Fitting a nanobody to a dUTPase-like protein

A site that mixes greasy side chains with polar groups poses a double problem: a binder must cover the former while replacing the water it strips from the latter. Here the target was a dUTPase-like domain-containing protein from Accipitrinae, and the binder a nanobody. All structures and binding effects were computed, so however reasonable they look, they remain unmeasured predictions.

Target sequence: MPSSERIPERRQEGCLAELPARTAGSAGVDVSAIETILLWNSQVHRVPVNTQGPLGNELSALLLERSSIILQGIFVLPGVIDADYTGRIYAMIWTPSPPVSIQEGSRIAQLVPFKANVPCKVNQQRGNAGFGSTG

Starting nanobody: QVQLQESGGGLVQAGGSLRLSCAASGTTLSIYASGWYRQAPGKEREFVAAITNRGRTNYADSVKGRFTISRDNAKNTVYLQMNSLKPEDTAVYYCAVEASSGYEVVSDFYWGQGTQVTVSS

Folding the sequences together gives this model.
Amino acid sequence: MPSSERIPERRQEGCLAELPARTAGSAGVDVSAIETILLWNSQVHRVPVNTQGPLGNELSALLLERSSIILQGIFVLPGVIDADYTGRIYAMIWTPSPPVSIQEGSRIAQLVPFKANVPCKVNQQRGNAGFGSTG
Amino acid sequence: QVQLQESGGGLVQAGGSLRLSCAASGTTLSIYASGWYRQAPGKEREFVAAITNRGRTNYADSVKGRFTISRDNAKNTVYLQMNSLKPEDTAVYYCAVEASSGYEVVSDFYWGQGTQVTVSS
Repeated sequence: MPSSERIPERRQEGCLAELPARTAGSAGVDVSAIETILLWNSQVHRVPVNTQGPLGNELSALLLERSSIILQGIFVLPGVIDADYTGRIYAMIWTPSPPVSIQEGSRIAQLVPFKANVPCKVNQQRGNAGFGSTG
Repeated sequence: QVQLQESGGGLVQAGGSLRLSCAASGTTLSIYASGWYRQAPGKEREFVAAITNRGRTNYADSVKGRFTISRDNAKNTVYLQMNSLKPEDTAVYYCAVEASSGYEVVSDFYWGQGTQVTVSS
């Protein structure tokens, strides 16, 4: 008797498929900061969020700011999360008016999923290096 | 009524060390981010170091490797250990602690009165 009447936990943390959309009509899924981050200057800061790759179902995603966050004085740089990325996802964030603190649990960005359609594909796998990774 | 009391400043020769303390009352440093900023005469206040509630630390490039921020939760105090001091480190050093709010993004901070650090050549 492997299955019970309970639905499998598709809402487990870490995967895009397990994060609920804000509304039925939403294009994206909100992601939250997993720890408090201080924006101590006006440089771009890497803010870890509650999602990691791979996103599932061979999905890629755009990481974009939410309109409600702009009025709170922070800006999120847009990024692409490739379907083969396997690591913590980071939002790249800055403020023109430091210091600013981003509270743990705040929904600071969204992921807008899509299927990639790059015409010339390769077999090389991509690890956890990605938009939020810097050398 | 949050109060931040800095201490440990003073006059020191280049190459020397000082340890700044910021004792907090009316707030709990283990819950909030805190840090140090400094301001030299005629210059804008600049970031020095910060420590978050989870203990993540960040440093300005100009002090990385010489300064260390730490926190003692039992004493509700944040410290700045300053080694290999240079004349350009001369400034008033301010303790800052994020203020409690109901917002996801916090721009309000409590600030101490500052402590003078003077590094002579």

Numbering is sequential along each chain, not by an antibody scheme, and residues belong to the binder unless marked as the target's. At the start, framework residues Tyr37 and Phe47 lay against target Pro99 and Trp40, respectively, CDR2 formed salt bridges, and CDR3 ran alongside target Ser101 and Gln103. Each mutant was made from the running best and compared with it.

1. The first mutant combined Arg54 to Tyr in CDR2 with Glu98 to Gln and Phe109 to Tyr in CDR3. Arg54 had paired with target Glu104, Glu98 had hydrogen-bonded to target Ser101 and Gln103, and Phe109 had covered target Leu38, Pro99 and Val100. It ranked far lower and was dropped. No reliable complex emerged; the lost charges may have mattered, but no mutation could be singled out.

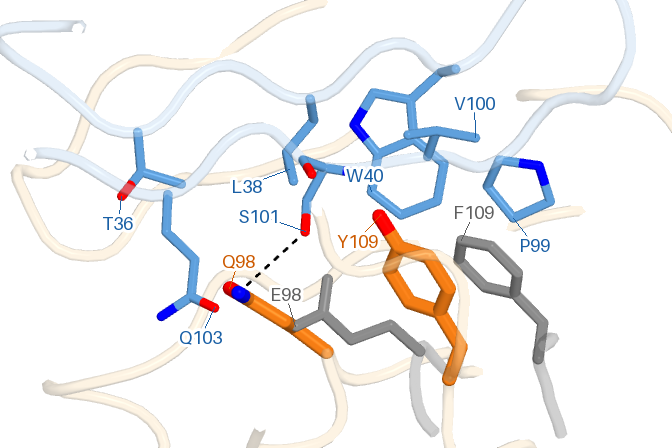
Phe109 to Tyr and Glu98 to Gln near target Pro99, Ser101 and Gln103, with old side chains gray, new ones orange and target residues blue. The close-ups each come from a single predicted structure, whose polar contacts are dashed; some don't hold up in repeat predictions, and the text doesn't count them.

2. Asn53 to Gln accompanied Glu104 to His and Val105 to Tyr. Asn53 had only grazed the target, Glu104 had bonded to the backbone of target Gln103 and Arg107, and Val105 had rested on target Gln72 and Ile74. Predicted to bind much worse, this mutant was discarded. Its placement was uncertain, perhaps because the new rings crowded CDR3.

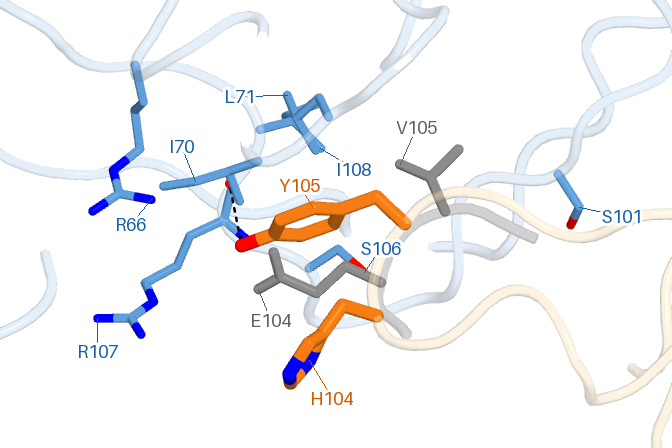
Val105 to Tyr and Glu104 to His near target Arg66, Ser106 and Arg107.

3. Asn58 to Asp, Val105 to Gly and Ser107 to His came next. Asn58 had touched target Trp40, Val105 had met target Gln72 and Ile74, and Ser107 had brushed target Pro99 and Val100. The mutant came out ahead in the prediction and became the running best. The binder shifted, losing its CDR2 salt bridges and leaving Asp58 only glancing contact. Gly105 bonded through its backbone to target Gln103 and Ser106, while His107 paired backbones with target Ser101 and hydrogen-bonded to target Gln103. Ala33 and Ala50 reached target Leu38 and Trp40, respectively. Glycine's flexibility may have let the loop realign, although no mutation was tested alone.

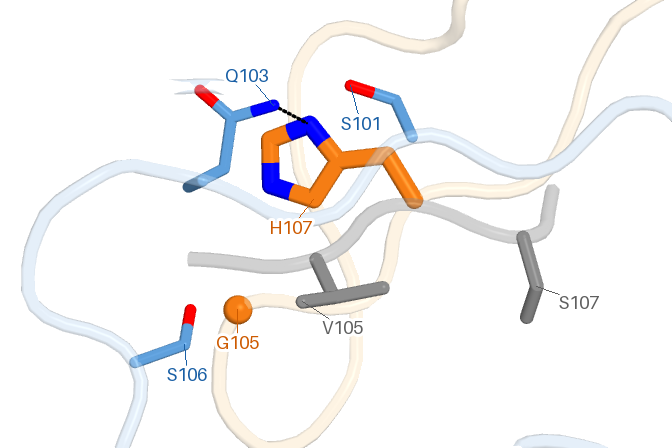
Val105 to Gly and Ser107 to His near target Ser101, Gln103 and Ser106, with the old binder laid onto the new pose.

4. Gly105 to Ser was paired with Phe109 to Leu. The glycine had bonded to target Gln103 and Ser106, and the phenylalanine now sat against target Trp40, Pro99 and Val100. The pair was expected to hurt badly and was not kept. No dependable pose was found; leucine may have covered that nonpolar patch less well than a flat ring.

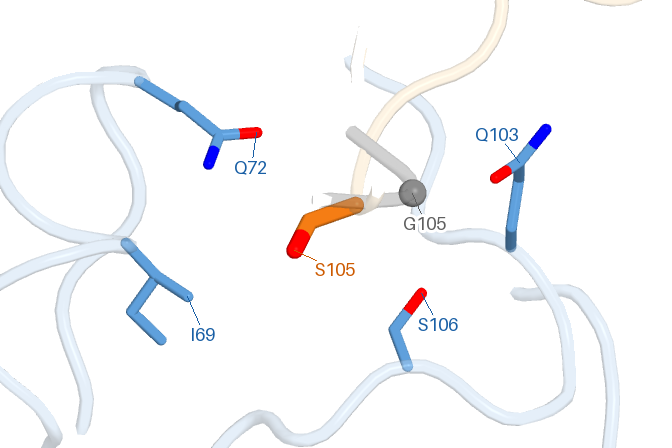
Gly105 to Ser near target Ile69, Gln72, Gln103 and Ser106.

5. Glu104 to Ser, Gly105 to Arg and His107 to Tyr altered the middle of CDR3. Glu104 had formed a salt bridge with target Arg66 and a hydrogen bond with target Ser68, while the other two had held target Gln103. The mutant ranked far lower and was set aside. It could not be placed reliably, possibly because an acid was removed and a positive charge added near a target arginine.

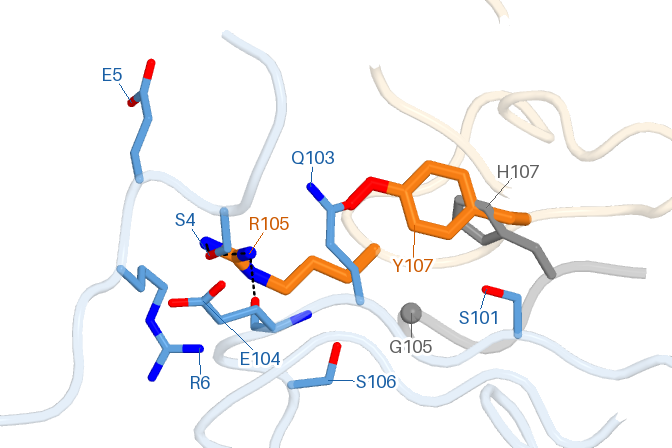
Gly105 to Arg and His107 to Tyr near target Ser101, Gln103 and Ser106.

6. Ile31 to Lys in CDR1 and Arg56 to Ser in CDR2 replaced residues with no lasting target contact. This mutant was predicted to bind better, and both mutations were carried forward. Neither new residue made steady contact either, so the contacts did not explain the gain.

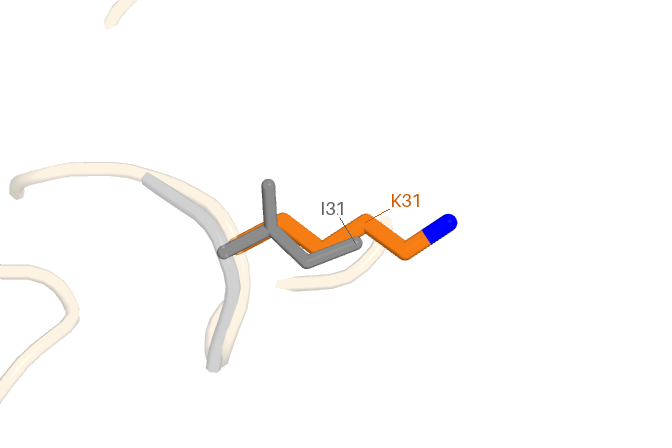
Ile31 to Lys, with no target residue close enough to be drawn.

7. Ala33 to Thr, Ala50 to Ile and Phe109 to Tyr enlarged three residues that had touched target Trp40, with Ala33 also meeting target Leu38. The mutant came out behind in the prediction and was dropped. Tyr109 gained a hydrogen bond to target Ser101, and Ile50 lay against target Leu38, which Thr33 only grazed. However, all three positions, along with Tyr37, lost their hold on target Trp40. The added bulk probably spoiled the fit around its indole ring.

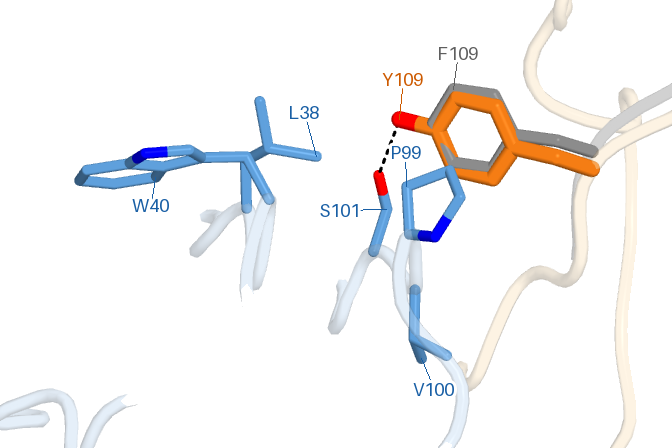
Phe109 to Tyr near target Leu38, Trp40, Pro99, Val100 and Ser101.

8. Thr52 to Ser removed a methyl group from a residue touching target Leu38, and Phe109 to Trp enlarged the ring beside target Trp40, Pro99 and Val100. Predicted binding was much worse, and neither was retained. With no trustworthy pose, crowding by tryptophan and lost contact at position 52 both remained possible causes.

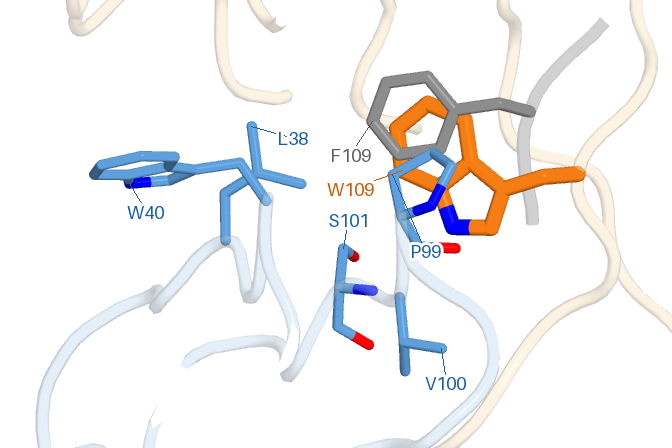
Phe109 to Trp near target Trp40, Pro99 and Val100.

9. Ala33 to Arg joined Glu104 to Asp and His107 to Tyr. Ala33 had touched target Leu38 and Trp40, Glu104 had by now paired with target Arg66 and Arg107, and His107 had held target Ser101 and Gln103. The mutant ranked far lower and was discarded. No convincing complex formed; arginine may have suited the nonpolar patch poorly, and aspartate may have lacked glutamate's reach.

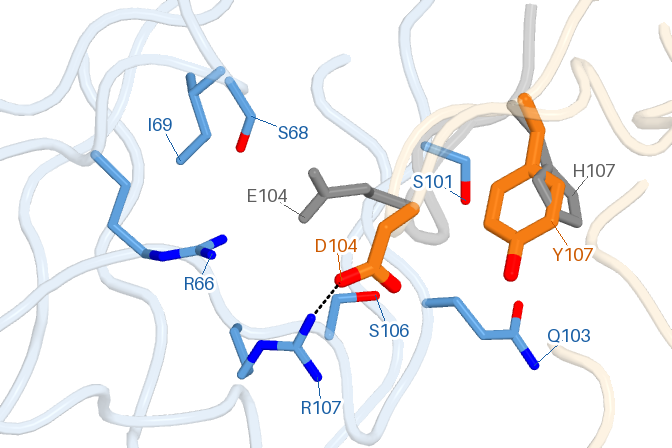
Glu104 to Asp and His107 to Tyr near target Arg66, Ser101, Gln103 and Arg107.

10. Ala50 to Ser was combined with Tyr103 to Arg and Val106 to Arg. Ala50 had touched target Trp40, Tyr103 target Gln72, and Val106 target Gln72 and Ile74. The set came out far behind in the prediction and was not kept. Ser50 added a hydrogen bond to target Trp40, but neither arginine found a steady partner, and Glu104 lost target Arg66, Ser68 and Ser106. Positive charge near the target's arginines plausibly unseated the loop.

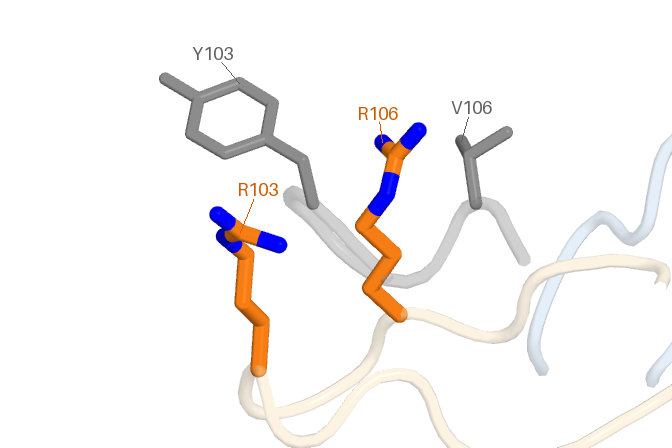
Val106 to Arg and Tyr103 to Arg, with the old binder laid onto the new pose and no target residue close enough to be drawn.

11. Ala33 to Leu, Asp58 to Asn and Phe109 to Leu all bordered target Trp40, which Ala33 and Phe109 had pressed against and Asp58 had only skimmed. Together they were expected to hurt severely and were dropped. The pose was unresolved; extra bulk at position 33 or the missing ring at 109 could have been responsible.

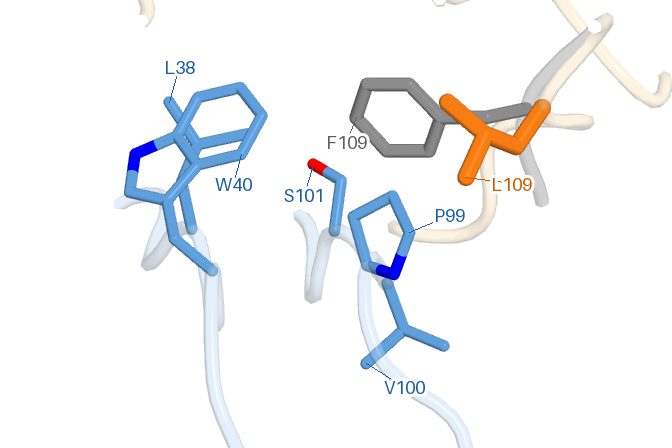
Phe109 to Leu near target Trp40, Pro99 and Val100, with the mutant laid onto the earlier design's pose.

12. Glu104 to Trp, Val106 to Thr and Phe109 to Arg replaced the acid facing target Arg66 and Arg107, the valine against target Gln72 and Ile74, and the ring over target Pro99. Ranking far lower, the mutant was abandoned. It had no reliable placement, perhaps because a charged contact became nonpolar while nonpolar contacts became polar.

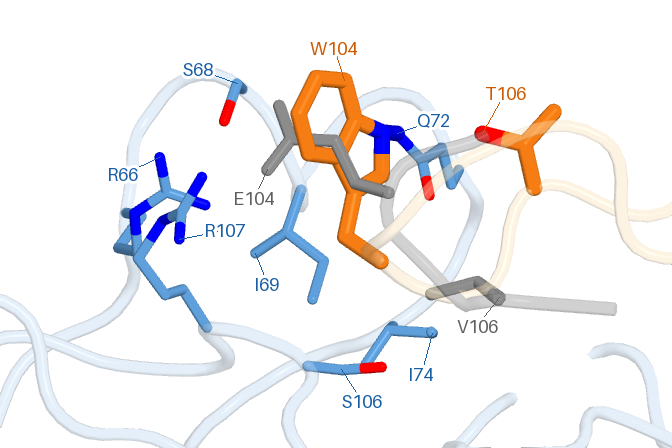
Glu104 to Trp and Val106 to Thr near target Arg66, Gln72, Ile74 and Arg107.

13. Val106 to Glu and His107 to Ser changed neighbors that had engaged target Gln72 and Ile74, and target Ser101 and Gln103, respectively. The mutant was predicted to bind much worse and was not retained. No clear pose emerged. Serine had been tolerated in the starting pose, so a charge beside target Ile74 was a plausible cause, though not an isolated one.

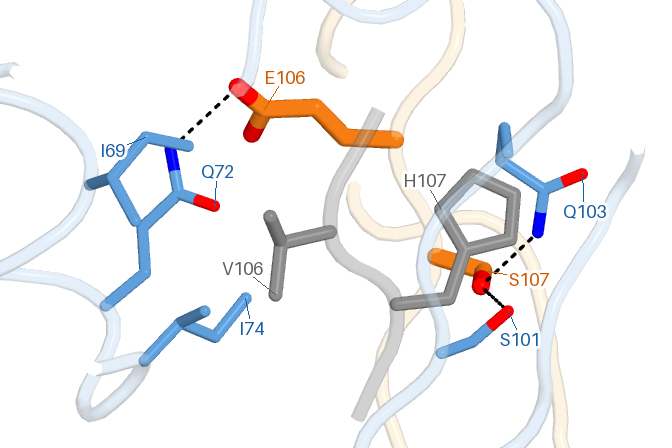
His107 to Ser and Val106 to Glu near target Gln72, Ile74, Ser101 and Gln103.

14. Asn53 to Ser, Tyr103 to Asp and Asp108 to Ser followed. Asn53 had lacked steady contact, Tyr103 had leaned on target Gln72, and Asp108 had brushed target Pro99. The mutant ranked higher and became the running best. Asp103 still touched target Gln72, while neither serine made lasting contact. Glu104 settled against target Ser68 and Gln72, and Val106 reached target Ile69, although Tyr37 no longer rested on target Trp40. The smaller residue at 103 may have let CDR3 approach the target's helical residues, but the credit could not be divided.

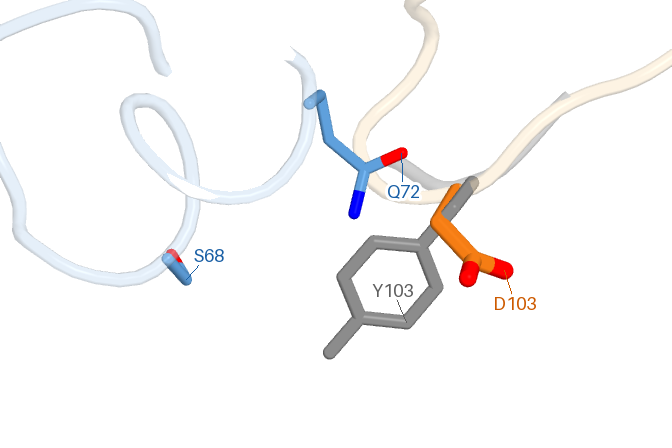
Tyr103 to Asp near target Ser68 and Gln72.

15. Asp103 to Glu lengthened the side chain touching target Gln72, and Gly105 to Pro stiffened the backbone bonded to target Gln103 and Ser106. The mutant came out behind in the prediction and was dropped. Pro105 preserved those bonds and Val106 gained target Val100, but Glu103 made no steady contact, and Glu104 lost target Arg66 and Ser68. Either mutation could have nudged the intervening glutamate out of position.

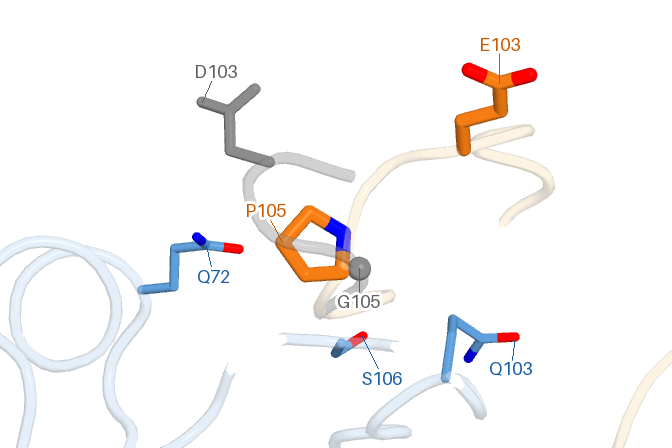
Gly105 to Pro and Asp103 to Glu near target Gln72, Gln103 and Ser106.

16. Ser34 to Arg in CDR1 replaced a residue grazing target Trp40, and Phe109 to Ser removed the ring against target Trp40, Pro99 and Val100. The pair was expected to hurt greatly and was discarded. No credible complex remained, possibly because the nonpolar patch lost its cover and gained a bulky, charged neighbor.

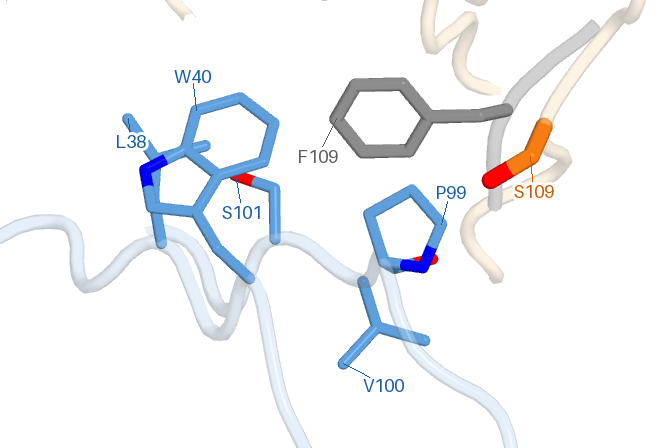
Phe109 to Ser near target Trp40, Pro99 and Val100, with the mutant laid onto the earlier design's pose.

The best design overall was mutant 14, which included the mutations of mutants 3 and 6. It ranked far higher than the starting nanobody, with a confidently predicted interface.

Final nanobody: QVQLQESGGGLVQAGGSLRLSCAASGTTLSKYASGWYRQAPGKEREFVAAITSRGSTDYADSVKGRFTISRDNAKNTVYLQMNSLKPEDTAVYYCAVEASSGDEGVHSFYWGQGTQVTVSS

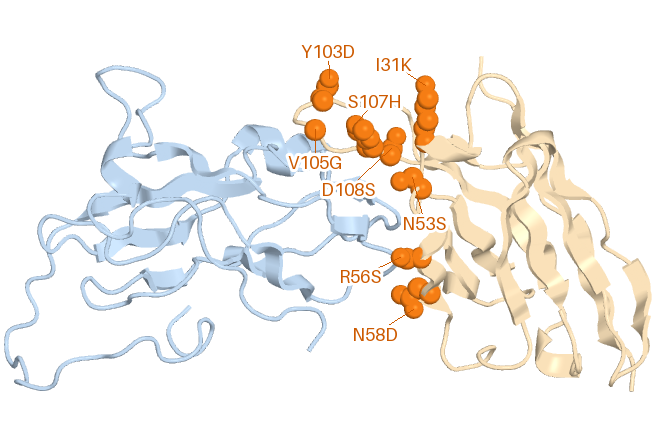
The final complex, with the target pale blue, the binder pale orange and side chains that differ from the start as orange spheres.

The predictions favored a close nonpolar fit around target Leu38, Trp40, Pro99 and Val100, supplied by small Ala33 and Ala50, by Thr52, and by the rings of Tyr37, Phe47, Phe109 and Trp111. On the polar side they favored flexible Gly105 and hydrogen-bonding His107 paired with the target backbone at Gln103 and Ser101, with Glu98 bonding to the same target residues. A short Asp103 touched target Gln72, a full-length acid at Glu104 met target Arg66 and Ser68, and nonpolar Val106 covered target Ile69 and Ile74.

The predictions disfavored extra bulk at positions 33 and 50, positive charge at 103 to 106, any charge at 106, and replacement of Glu104 or Phe109. Because mutations were always made in groups, these preferences are inferences from combinations. New hydrogen bonds did not rescue mutants that lost their fit around target Trp40 or their salt bridge to target Arg66.